# Editing a helical minibinder against LptE

The binder covers a stretch of beta sheet and an adjoining loop on LptE, an LPS-assembly lipoprotein from Gallaecimonas. This surface mixes hydrophobic side chains, charged groups and exposed backbone. All structures and binding effects described here are computed, and none has been measured.

Target sequence: MRWLLLSLTLLASGCGFHLKGSYEMPQAYKQVNLTSFDHYARITKLVSQSLTVSGVALGQGPEVHIVSDRLDRQTLSLFSTGQVAEYELVYTLNWQLILPEQEPEQHVIEVRRDYQDDPARTLAKDRERDLLLEEMRKEAADRLVRQLAQG

Starting binder: SSEIERRMIILKRLKKRIKTILKILQKMYKESSSPEEKERIKRLMRRLIKQYRKLRRMFRRLERRYNQ

Predicted structure:
Amino acid sequence: MRWLLLSLTLLASGCGFHLKGSYEMPQAYKQVNLTSFDHYARITKLVSQSLTVSGVALGQGPEVHIVSDRLDRQTLSLFSTGQVAEYELVYTLNWQLILPEQEPEQHVIEVRRDYQDDPARTLAKDRERDLLLEEMRKEAADRLVRQLAQG
Amino acid sequence: SSEIERRMIILKRLKKRIKTILKILQKMYKESSSPEEKERIKRLMRRLIKQYRKLRRMFRRLERRYNQ
Repeated sequence: MRWLLLSLTLLASGCGFHLKGSYEMPQAYKQVNLTSFDHYARITKLVSQSLTVSGVALGQGPEVHIVSDRLDRQTLSLFSTGQVAEYELVYTLNWQLILPEQEPEQHVIEVRRDYQDDPARTLAKDRERDLLLEEMRKEAADRLVRQLAQG
Repeated sequence: SSEIERRMIILKRLKKRIKTILKILQKMYKESSSPEEKERIKRLMRRLIKQYRKLRRMFRRLERRYNQ
């Protein structure tokens, strides 16, 4: 009897899975002023979307400024021919939190993925790389919102 | 955690230095017309890539500890 009640309590507690990826926005950040080095950049749109999905209004408020982004790649291995076989891809997002009468807070987000190249399938690998970059941008945007929620 | 941060900074700097050297070597490899020179450059690139991967492994171990 008691083990059944304990088991049922644990199952009810398990309903918190939705909270693992969720967080409450501090009152100060329920509305932010999103600015960017390029308001048409893909990262700017993805950050805007991530903020909106998280319940953050865009308007007057603390400034969230997207400073820059870049994708770097570093060779991880070579084929015997000297062609590159693997890359490390590093997507870097630099952003600032700017509060009135305070120095801008600098933030850096790095998202890393390994990428296997295939010189025999250039078009397919180009498409795969584009999809991967989009996934990396979305992760960076989500991490920005998470960092904002933490303070 | 201050010691972990310091080690991560040092590893990041070393990784960056290797990345810079590899960019130079890749350019030299592409511009060389000598098969013997290309082979020497390729061997050096392989040694530096191996060192980069070792530093990356060390960095990732420290990063996991830092985030705990």

The binder has 68 residues and meets LptE with two helices. Every residue mentioned with a number of 70 or higher belongs to the target. Each mutant is compared with the parent sequence, meaning the best design up to that point.

## K42->G and I49->V

What happens when K42->G and I49->V shorten side chains in helix 2?

The predicted effect is negative. In the parent sequence, K42 hydrogen-bonds to the backbone of target S80, and I49 rests against T75, L76 and L78. The mutant cannot be placed reliably on LptE. Glycine removes the hydrogen-bonding side chain and valine offers less hydrophobic surface, so either edit could be responsible.

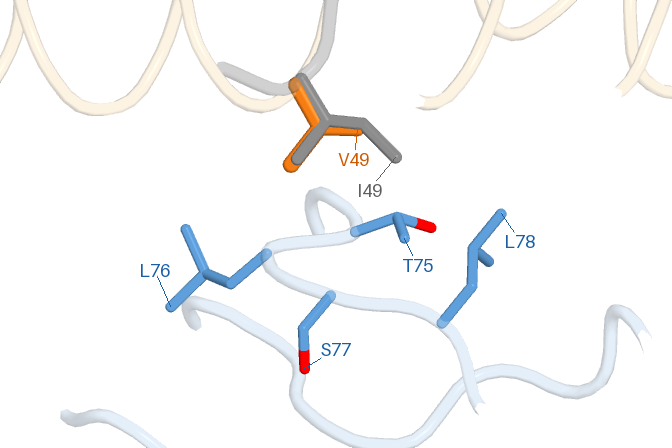
I49->V overlaid on the parent pose near target T75, L76 and L78, with the old side chain gray, the new one orange and target residues blue. Throughout, dashed lines are the polar contacts of just the one model drawn; the discussion ignores those that don't recur across predictions.

## L22->K and Y29->P

How does the binder fare with L22->K and Y29->P in helix 1?

Together they have a negative predicted effect. L22 only grazes target Q74, as Y29 does T81 and G82, yet the mutant has no dependable binding pose. Proline may disrupt the helix, or lysine may fit poorly where leucine sat.

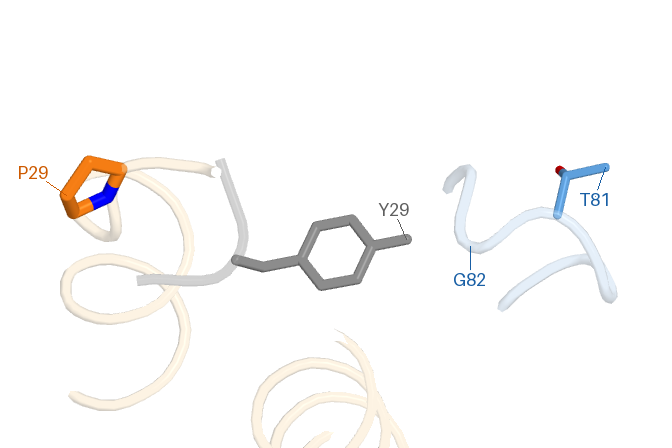
Y29->P overlaid on the parent pose, beside target T81 and G82.

## L22->E and Y52->Q

What follows from pairing L22->E in helix 1 with Y52->Q in helix 2?

The effect is predicted to be negative. Binder Y52 lies against target Q74 and L76 and hydrogen-bonds to E88, whereas the mutant's placement is uncertain. Glutamine lacks the ring's broad packing face, a plausible cost, although the new charge at position 22 may also matter.

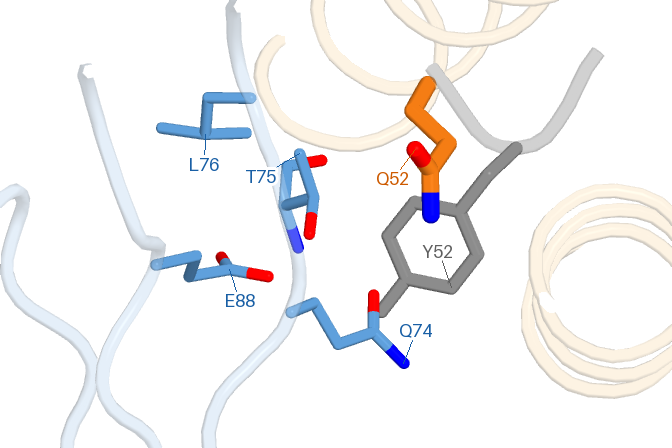
Y52->Q with target Q74, T75, L76 and E88.

## R53->Y

Does R53->Y, alone in helix 2, help or hurt?

Its predicted effect is negative. R53 donates a hydrogen bond to the backbone of target L76, and with tyrosine no convincing pose emerges. A rigid ring probably cannot reach that backbone as a flexible, positively charged side chain can.

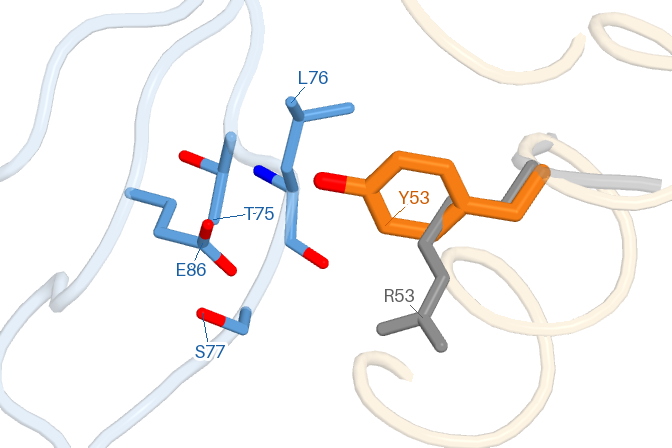
R53->Y overlaid on the parent pose, near target L76, S77 and E86.

## K12->S and K19->T

What do K12->S and K19->T do in helix 1?

The predicted effect is large and positive, and both edits enter the parent sequence. S12 replaces a salt bridge to target E110 with a hydrogen bond, while T19 keeps the packing against Q74 and adds a hydrogen bond to it.

Elsewhere, binder I9 now meets Q106 and V108, and K15 pairs with E110. Binder R56 loses its contact with L76 and its salt bridge to D114, and R60 loses its bridge to E88. Shorter side chains may let helix 1 settle closer to the sheet, but neither edit can be credited alone.

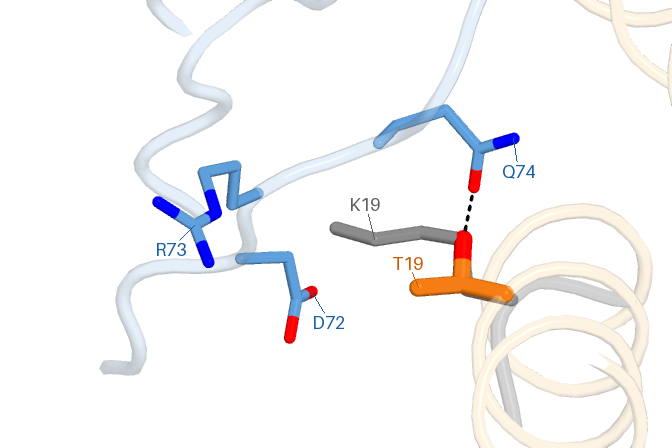
K19->T near target D72, R73 and Q74, with the old binder overlaid on the new pose.

## I9->A and R17->A

How does helix 1 respond to I9->A and R17->A?

A strongly negative effect is predicted. I9 sits against target Q106 and V108, R17 has no stable target partner, and the mutant lacks a reliable pose. Lost isoleucine packing is the simplest explanation, though R17 could matter indirectly.

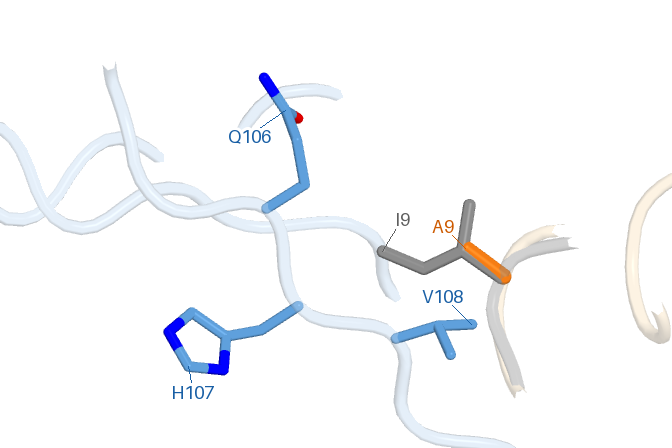
I9->A overlaid on the parent pose, by target Q106, H107 and V108.

## Y52->R

What comes of Y52->R in helix 2?

The predicted effect is strongly negative. Tyrosine combines packing against target Q74 and L76 with a hydrogen bond to E88. Arginine could in principle pair with E88, but this mutant finds no trustworthy placement. Together with the glutamine mutant, this suggests that polar groups alone cannot replace the ring.

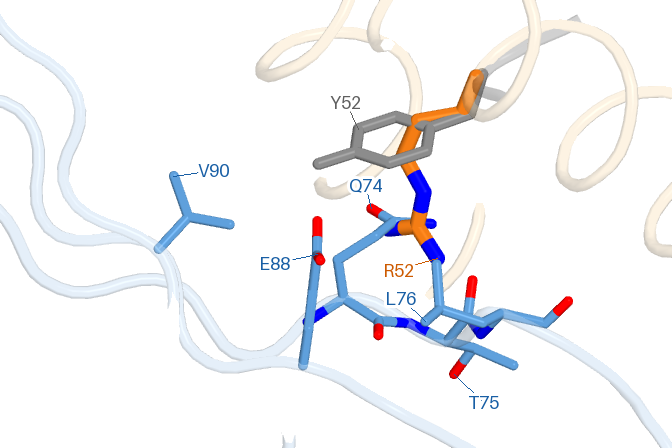
Y52->R overlaid on the parent pose, among target Q74, L76, E88 and V90.

## R53->K

What difference does R53->K make in helix 2?

This edit has a positive predicted effect and is carried forward. Like R53 in the current parent sequence, K53 touches target L76 and hydrogen-bonds to its backbone, but it lacks arginine's salt bridge to E86. The contacts therefore do not explain the gain, though they fit a preference for a flexible donor here.

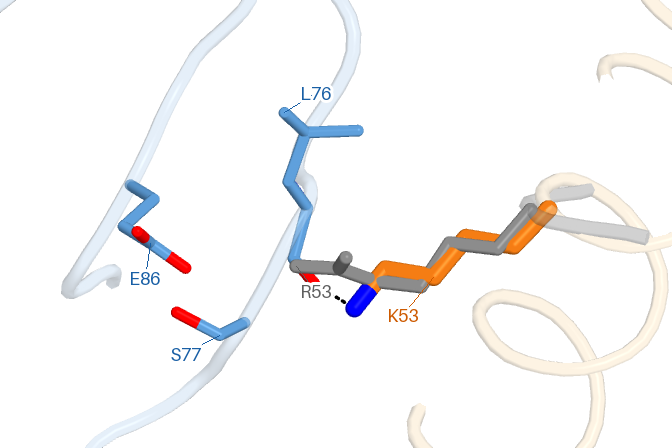
R53->K with target L76, S77 and E86.

## K16->Y and K53->W

What if K16->Y and K53->W put an aromatic ring on each helix?

The pair has a large negative predicted effect. K16 lies against target R70 despite their like charges, and K53 bonds to the L76 backbone. The mutant's pose is unresolved. Tryptophan may share tyrosine's apparent difficulty at position 53, but K16->Y could contribute too.

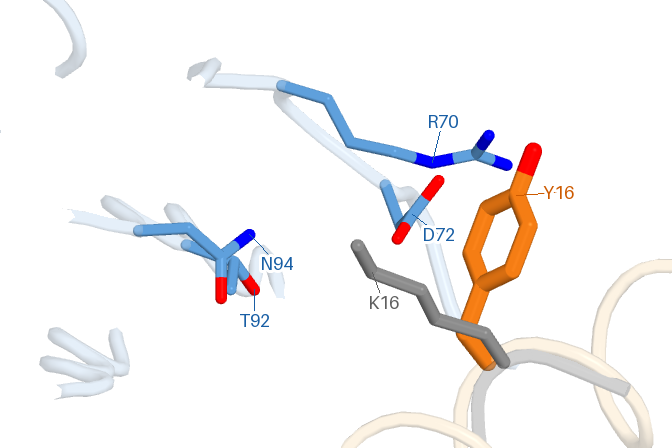
K16->Y overlaid on the parent pose, near target R70, D72 and T92.

## R60->K

How does R60->K in helix 2 compare with the parent sequence?

The predicted effect is negative. R60 sits near the positive charge of target R112, and K60 stays near it while also making direct contact. Binder T19 gains packing against Q74, but M8 loses its contact with V108. Crowding like charges or losing that hydrophobic contact may account for the decline.

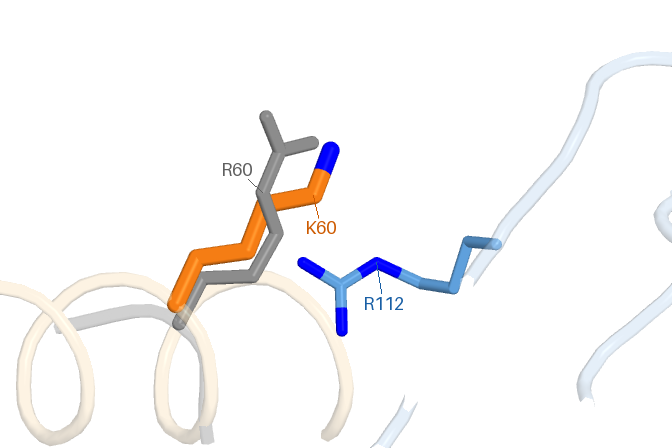
R60->K beside target R112.

## F59->M and R60->E

What results from the neighboring helix 2 edits F59->M and R60->E?

Their predicted effect is strongly negative. F59 covers target V108 and E110, and R60 lies near R112, but neither replacement holds a steady contact, even though glutamate might be expected to attract R112. The binder shifts: E5 leaves H107, M8 leaves V108, and K15 approaches the like-charged R112. New packing by T19 and R56 apparently does not compensate. Losing the phenylalanine ring may drive the shift, but the edits are not separated.

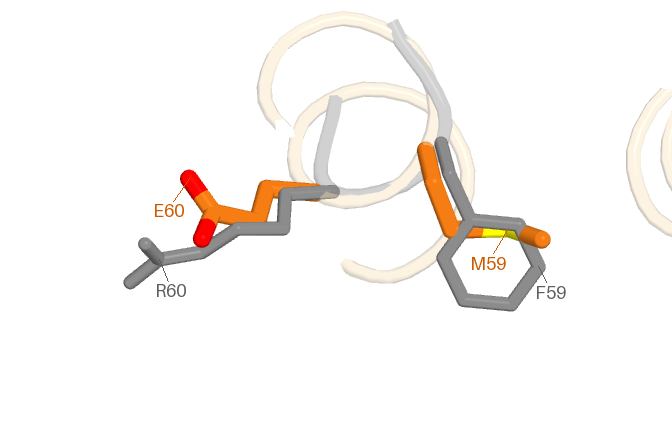
F59->M and R60->E, with the old binder overlaid on the new pose and no target residue close enough to draw.

## K15->L and R56->L

How do K15->L in helix 1 and R56->L in helix 2 affect the design?

The prediction is a large negative effect. K15 forms a salt bridge with target E110, while R56 both lies against E88 and pairs with its charge. Leucine cannot form salt bridges, which probably explains why the mutant has no well-defined pose.

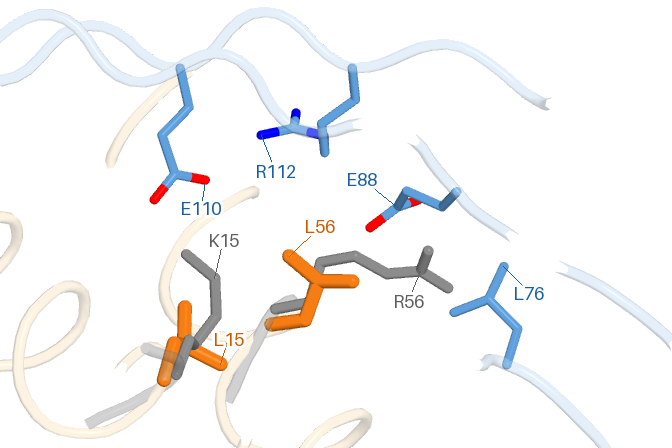
K15->L and R56->L overlaid on the parent pose, with target L76, E88, E110 and R112.

## K16->R and Y29->H

Where do K16->R and Y29->H in helix 1 leave the binder?

The predicted effect is positive, so both join the parent sequence. R16, like the lysine, rests against the positively charged target R70. H29 preserves tyrosine's hydrogen bond to the T81 backbone and its packing against G82. These unchanged contacts reveal neither the reason for the gain nor which edit supplies it.

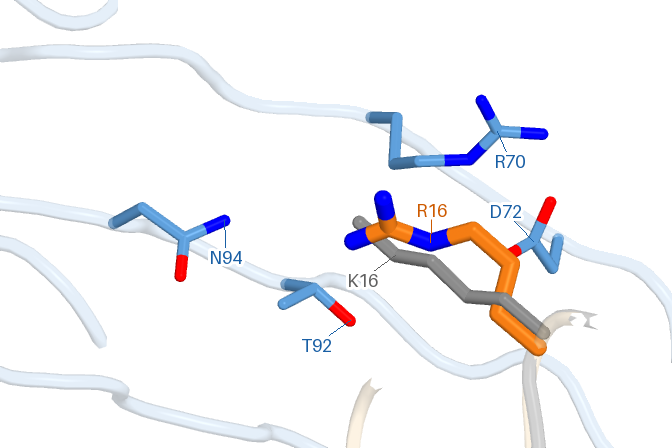
K16->R with target R70, D72, T92 and N94.

## S12->R and Y66->F

What happens with S12->R in helix 1 and Y66->F near the end of helix 2?

A large negative effect is predicted. R12 turns the hydrogen bond to target E110 into a salt bridge. Y66 hydrogen-bonds to H107 and touches Q147, whereas F66, lacking the hydroxyl, makes no lasting contact. Binder R16 gains bonds to D72 and T92, but E5 loses its hydrogen bond to H107 and I9 parts from Q106. Extra bulk at position 12, the missing hydroxyl, or both may loosen this end of the interface.

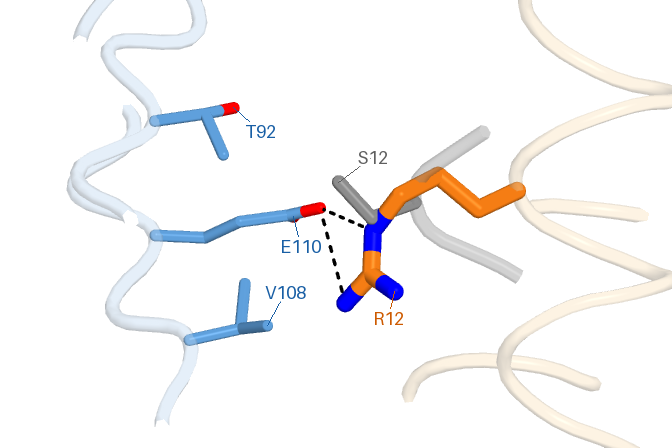
S12->R with target T92, V108 and E110.

## I49->V and Y52->R

How do I49->V and Y52->R behave together in helix 2?

In combination, their predicted effect is strongly negative. I49 and Y52 jointly cover target Q74, T75, L76 and L78, and the mutant cannot be positioned with confidence. Y52->R alone does similar damage in an earlier parent sequence, so this says little about valine.

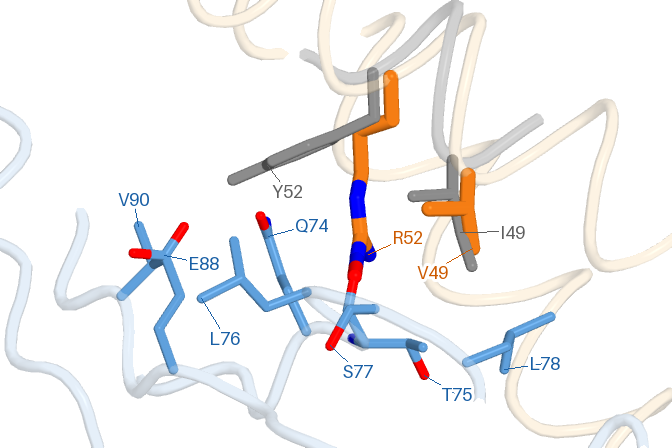
I49->V and Y52->R with target Q74, T75, L76, L78 and E88.

## T19->K and R46->V

What is the effect of T19->K in helix 1 with R46->V in helix 2?

It is predicted to be large and negative. K19 touches target Q74 without threonine's hydrogen bond. R46 hydrogen-bonds to the backbone of L78 and F79, whereas V46 merely brushes L78. Binder R56 and R60 regain their starting contacts, while E5 loses its bond to H107 and I9 leaves Q106. Lysine may push the binder back toward its original seating, though the lost loop bonds could matter as much.

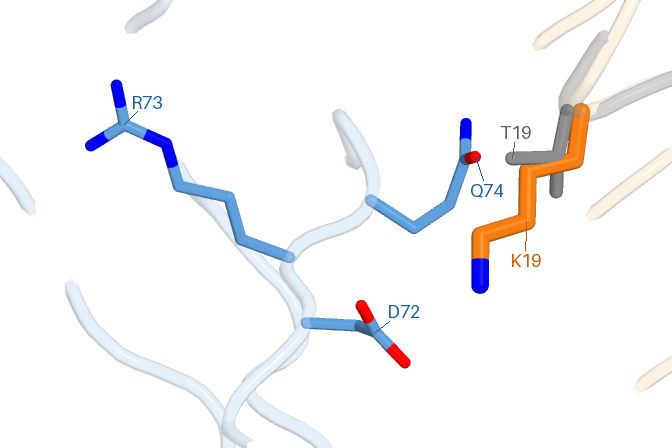
T19->K near target D72, R73 and Q74, with the old binder overlaid on the new pose.

## What LptE wants from a binder

The best design carries K12->S, K16->R, K19->T, Y29->H and R53->K. Its predicted binding is far better than that of the starting design, and its interface is modelled with confidence.

Final binder: SSEIERRMIILSRLKRRITTILKILQKMHKESSSPEEKERIKRLMRRLIKQYKKLRRMFRRLERRYNQ

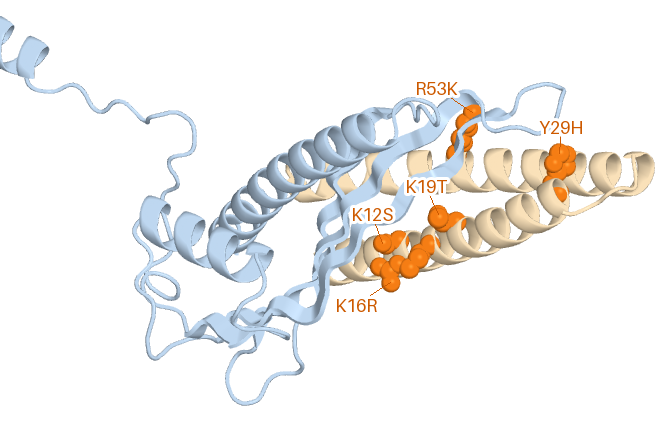
The final complex, with the target pale blue, the binder pale orange and side chains that differ from the start as orange spheres.

Along the target strand from Q74 to L78, the predictions favor packing combined with hydrogen bonds. The clearest evidence, from single edits, supports tyrosine at binder position 52 and lysine at 53, with the hydrophobic I49 retained beside them. Another single edit favors arginine over lysine at 60.

Paired edits make the remaining preferences less certain. The predictions favor small hydroxyl side chains at 12 and 19, facing target E110 and Q74, and positive charges at 15 and 56, facing E110 and E88. They also favor keeping hydrophobic I9 and F59 over target V108, and Y66 within reach of H107. At the target loop, the best model uses H29, K42 and R46 to hydrogen-bond to backbone, and it places R16 against R70 on the sheet.

The predictions disfavor aromatic rings at 53, replacing the ring at 52, and trimming side chains that pack against the sheet or reach the loop. Charge at 22 and proline at 29 appear only in poorer mutants. An added salt bridge is no guarantee of better predicted binding, which seems to depend more on keeping both helices seated along the sheet.